Scientist: The target is the Rhodomicrobium anti-anti-sigma factor, an antagonist of RsbW: MTSTDAKTLELPGTLDIRTVPELKESLVAMLAVSPDLRVIGSDVAIATTPGLQLLMSAACSAEKQGGSLVLVDPSQTLQAAFTDIGCSSLITDWSKADG

The starting binder is a nanobody: QVQLQESGGGLVQAGSSLRLACAATGSTFGISMIGWYRQAPGKQRGMVAIIPRFAEPLYADSVKGRFTISRDNAKNTVYLQMNSLKPEDTATYYCHARQYDYDSPGFSAYDYWGQGTQVTVSS

Where do they meet?

Colleague: Along a target helix bearing the acidic Glu22 and Glu25 and the nonpolar Ala29 and Met30, and a neighbouring strand from Lys7 to Glu10. Numbering is sequential along each chain, rather than by an antibody scheme. All structures and binding effects here are predicted, not measured.

Scientist: What does Ala55Asn, in the binder's CDR2 loop, do to binding?

Colleague: Predicted binding suffers badly. Ala55 rests against the target's Leu9 and Met30, whereas the mutant has no reliable docking. Asparagine is probably too large or polar for that greasy spot.

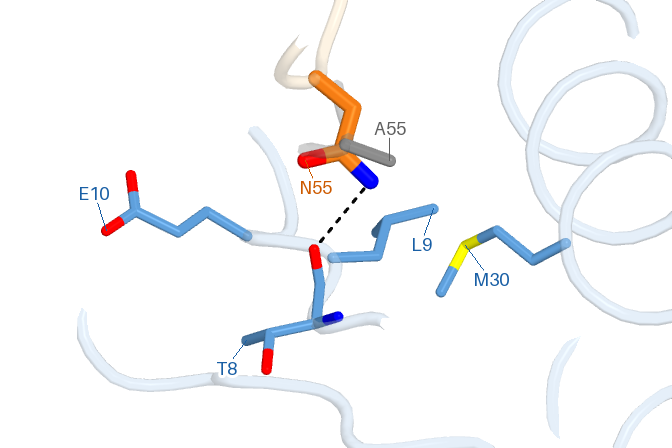
Ala55Asn near Leu9 and Met30, with the old side chain gray, the new one orange and target residues blue. Throughout, dashed lines are the polar contacts of just the one model drawn; some don't hold up in repeat predictions, and the text doesn't count them.

Scientist: Might Phe107Leu, in CDR3, bind more poorly?

Colleague: No, similar binding is expected. Phenylalanine lies against the target's Arg18; leucine keeps that contact and adds Pro21, so the ring seems dispensable here. The starting design remains the template.

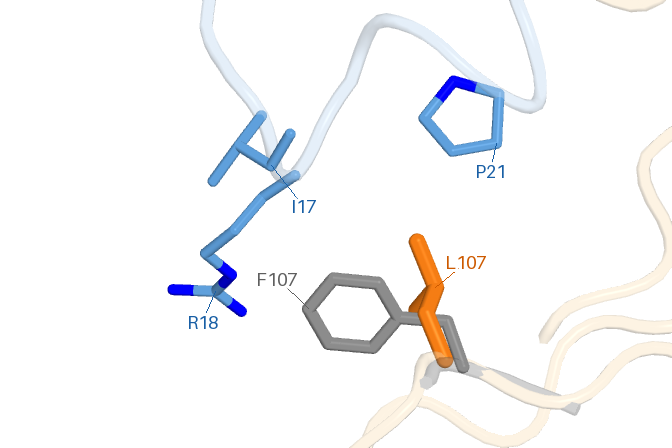
Phe107Leu beside target Ile17, Arg18 and Pro21.

Scientist: Does Leu58Tyr, in CDR2, leave binding intact?

Colleague: No, it severely impairs predicted binding. Leu58 nestles among the target's Lys7, Ala29, Met30 and Val33. The mutant cannot be placed with confidence, perhaps because a rigid, bulkier ring crowds that patch.

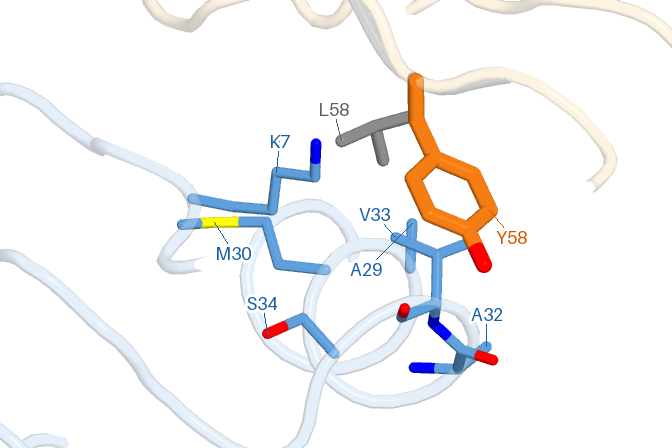
Leu58Tyr laid onto the earlier pose, near target Lys7, Ala29, Met30 and Val33.

Scientist: Does Arg98Phe, in CDR3, make the binder stick better?

Colleague: No, modelled binding is far worse. Arg98 forms a salt bridge with the target's Glu25, which phenylalanine cannot do. No convincing complex emerges, suggesting that this charge pair matters.

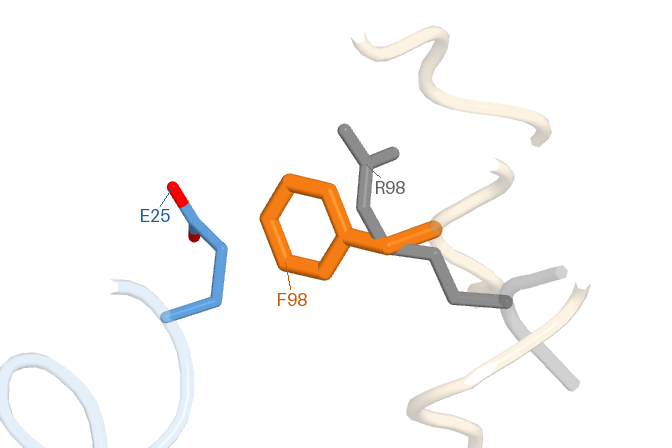
Arg98Phe beside target Glu25.

Scientist: Would you estimate that Phe54Asn, in CDR2, strengthens, weakens or preserves binding?

Colleague: Weakens it greatly, by prediction. Phe54 sits among the target's Leu9, Pro12, Glu22 and Leu23, and its backbone hydrogen-bonds to that of Glu10. With asparagine the docking becomes uncertain, plausibly because a small amide cannot fill this largely hydrophobic pocket.

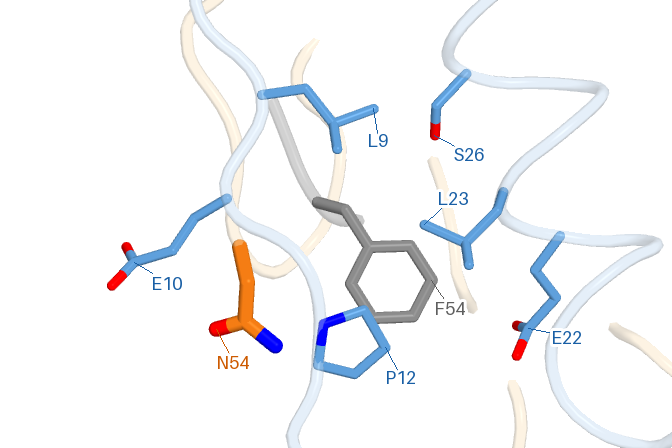
Phe54Asn laid onto the earlier pose, among target Leu9, Pro12, Glu22 and Leu23.

Scientist: How's binding affected by Met33Ser, in CDR1?

Colleague: Hardly at all, as computed. Methionine touches the target's Glu25 and Ala29. Serine makes no lasting contact, and the binder's Ser32 loses its hydrogen bond to Glu25, so these interactions appear expendable here. The template keeps methionine.

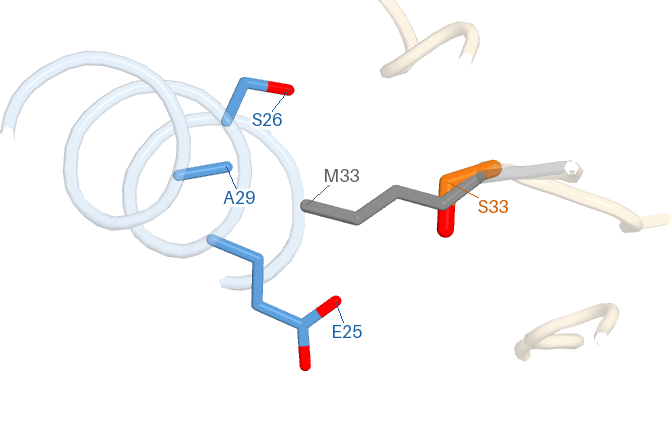
Met33Ser near target Glu25, Ser26 and Ala29.

Scientist: Characterise the effect of Arg53His, in CDR2.

Colleague: Neutral: predicted binding is about the same. Arginine's packing and salt bridge with the target's Glu22 give way to a hydrogen bond, which may compensate. Arg53 stays.

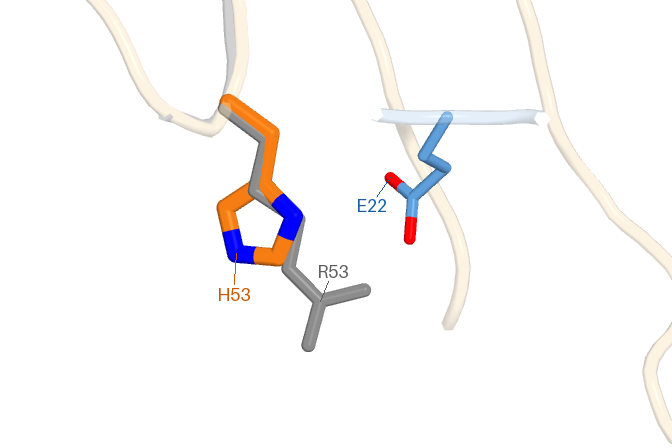
Arg53His beside target Glu22.

Scientist: Should we expect poorer binding from Phe54Tyr?

Colleague: No, it is predicted to bind better. Tyrosine keeps the ring's contacts and the backbone bond to the target's Glu10, and adds a hydrogen bond to Glu22. It probably fills the same pocket while offering a hydroxyl to the acid at its edge. This mutant becomes the template.

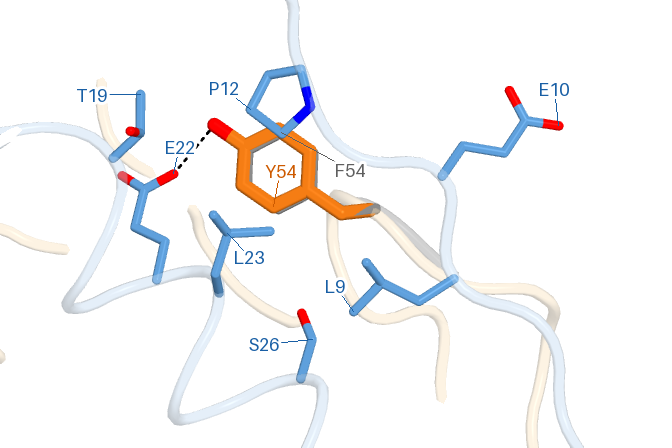
Phe54Tyr among target Leu9, Glu10, Pro12, Glu22 and Leu23.

Scientist: Is binding left intact by Pro105Tyr, in CDR3?

Colleague: No, modelled binding is impaired. Neither residue consistently touches the target, but the binder's Tyr100 loses its packing against Glu25, and its Tyr102 loses a hydrogen bond to Glu22. Proline may hold the loop in a useful shape.

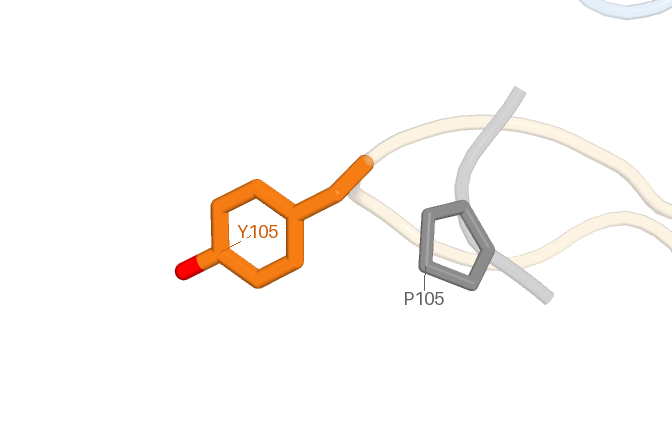
Pro105Tyr, with the old binder laid onto the new pose and no target residue close enough to draw.

Scientist: Do Tyr54Phe and Leu58Met together make it stick better?

Colleague: No, predicted binding is much worse. Tyr54's pocket contacts and Leu58's hold around the target's Met30 give way to an uncertain docking. Since the starting design docks with Phe54, suspicion falls on Met58, whose flexible chain may fit less snugly than branched leucine.

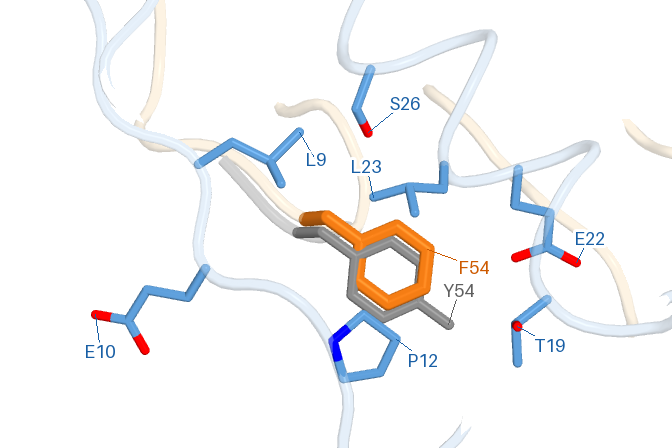
Tyr54Phe among target Leu9, Pro12, Glu22 and Leu23.

Scientist: What's your estimate for Met33Ile with Tyr100Arg, in CDR3: stronger, weaker or unchanged?

Colleague: Stronger, by prediction, and both changes enter the template. Ile33 keeps methionine's contact with the target's Glu25 but not Ala29. Tyr100 lies against target Pro21, Glu22 and Glu25, hydrogen-bonding to Glu25 and the Pro21 backbone; Arg100 still touches Pro21 and forms a salt bridge with Glu25. The binder's Tyr102 also gains contact with Glu22 and a hydrogen bond to the target's Arg18 backbone. Positive charge plausibly suits this acidic helix, though neither change can be credited alone.

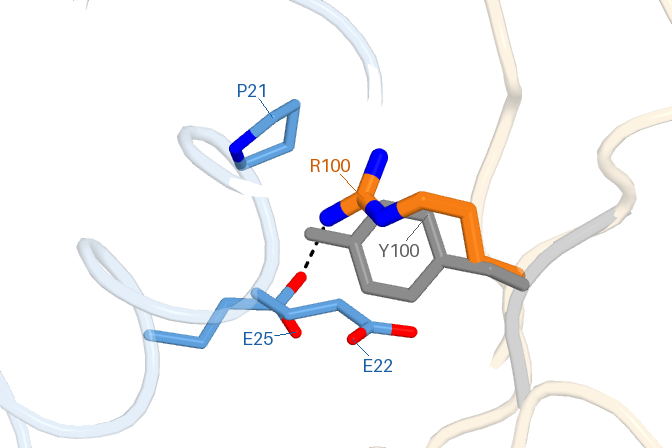
Tyr100Arg beside target Pro21, Glu22 and Glu25.

Scientist: How does Phe29Ser, in the binder's CDR1, affect binding?

Colleague: It doesn't, really, in the model. Neither side chain has a persistent target contact. A salt bridge between the binder's framework Lys64 and the target's Asp5 disappears at no evident cost. The template is unchanged.

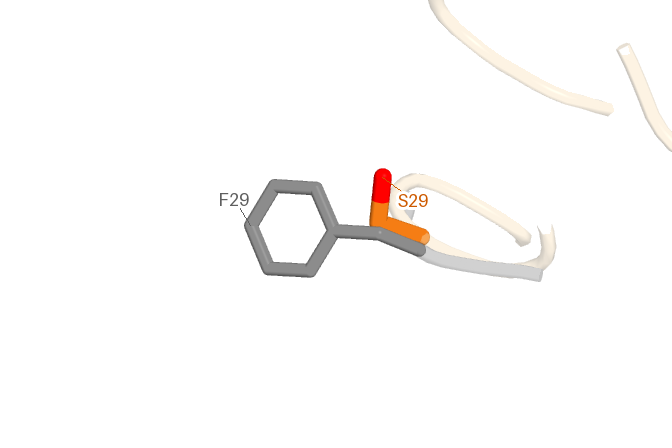
Phe29Ser, with no target residue near enough to show.

Scientist: Characterise Ile33Ser combined with Phe107Leu.

Colleague: Unfavourable: predicted binding suffers. Ser33 gives up isoleucine's contact with the target's Glu25, and Leu107 leaves Arg18 to merely graze Ile17 and Pro21. Target Glu22 trades its salt bridge with binder Arg53 for one with Arg100, and its packing with binder Ser32 for a hydrogen bond. Ser33 and Leu107 are each tolerated in the starting design, so the cost may come from combining them or from the newer template.

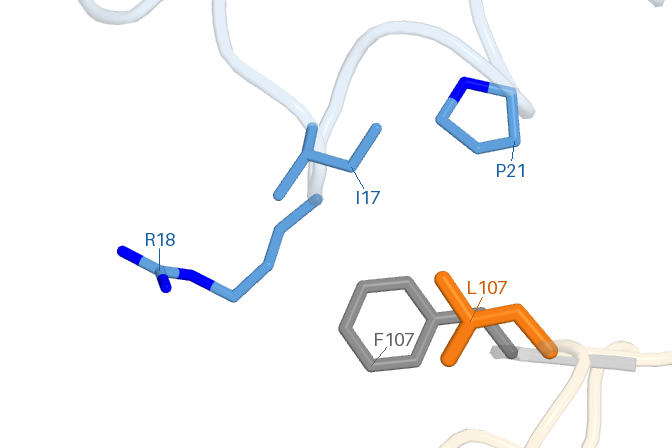
Phe107Leu near target Ile17, Arg18 and Pro21.

Scientist: Might the Pro52Val mutant, changed in CDR2, bind more poorly?

Colleague: No, better binding is expected, and it becomes the template. Valine, like proline, rests on the target's Ser26, and the backbone of binder Arg53 now hydrogen-bonds to that serine. Removing proline may let the loop settle differently, outweighing the packing that binder Ser32, Ile33 and Ala55 lose with target Glu22, Glu25 and Leu9, respectively.

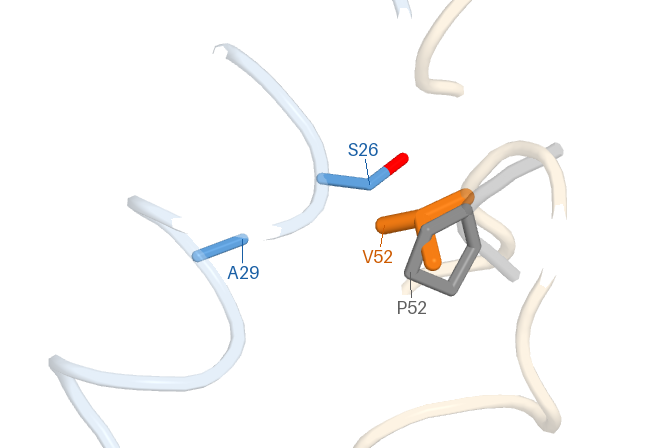
Pro52Val beside target Ser26 and Ala29.

Scientist: Do Arg53Lys and Arg100Tyr together leave binding intact?

Colleague: No, they impair computed binding. Lys53 retains the salt bridge to the target's Glu22 and the backbone bond to Ser26. Tyr100 packs and hydrogen-bonds with Pro21 and Glu25, but lacks arginine's salt bridge. That lost charge is a plausible cause, although the changes are not separated.

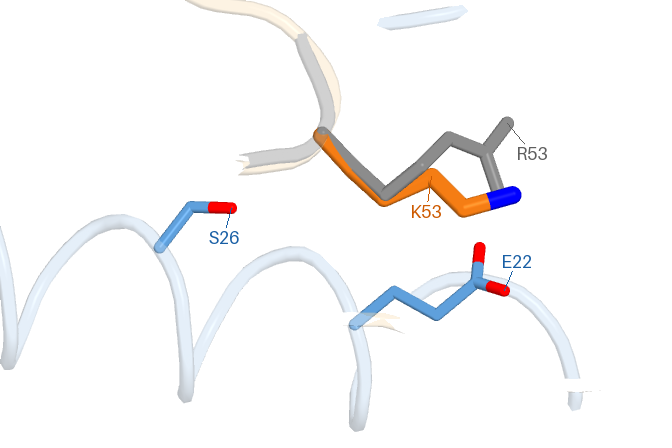
Arg53Lys beside target Glu22 and Ser26.

Scientist: Does pairing Ile50Glu with Val52Tyr, both in CDR2, help it stick?

Colleague: No, predicted binding is far worse. Ile50 just brushes the target's Ala29, and glutamate finds no stable partner. Tyr52 keeps valine's Ser26 contact and reaches Ala29, and other contacts appear elsewhere, so the contacts don't explain the drop. An unpaired charge or a crowded ring might.

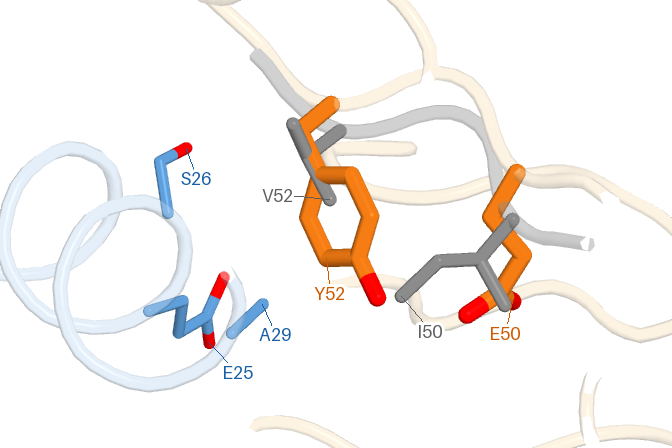
Val52Tyr and Ile50Glu near target Glu25, Ser26 and Ala29.

Scientist: Which design comes out best overall?

Colleague: The template carrying Met33Ile, Pro52Val, Phe54Tyr and Tyr100Arg. Its interface is confidently modelled, and it is predicted to bind far better than the start: QVQLQESGGGLVQAGSSLRLACAATGSTFGISIIGWYRQAPGKQRGMVAIIVRYAEPLYADSVKGRFTISRDNAKNTVYLQMNSLKPEDTATYYCHARQRDYDSPGFSAYDYWGQGTQVTVSS

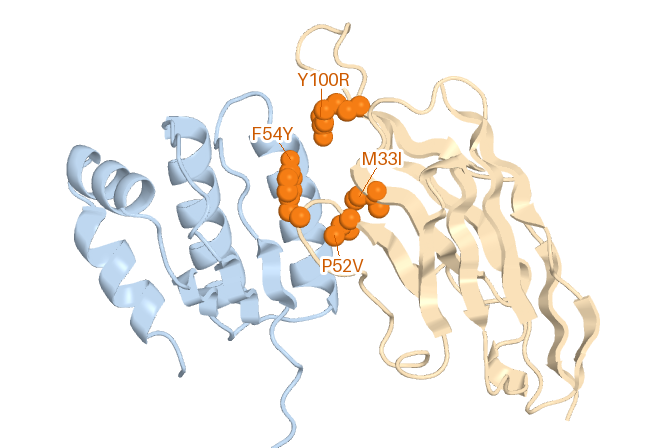
The final complex, with the target pale blue, the binder pale orange and side chains that differ from the start as orange spheres.

Scientist: So what does this target want from a binder?

Colleague: The predictions favor a closely fitted CDR2. That means an aromatic ring at 54, preferably tyrosine, for the pocket by target Leu9 and Glu22; small alanine at 55 and leucine at 58 against target Met30; and valine at 52 beside target Ser26. They also favor positive charge facing the acidic helix, with binder Arg98 and probably Arg100 pairing with Glu25, and a charged or hydrogen-bonding residue at 53 meeting Glu22.

On the binder, they argue against asparagine at 54 or 55, tyrosine and probably methionine at 58, phenylalanine at 98, tyrosine in place of Pro105, and Glu50 together with Tyr52. Binder positions 29, 33 and 107 look more forgiving, but changes tolerated singly may not be tolerated together or on another template.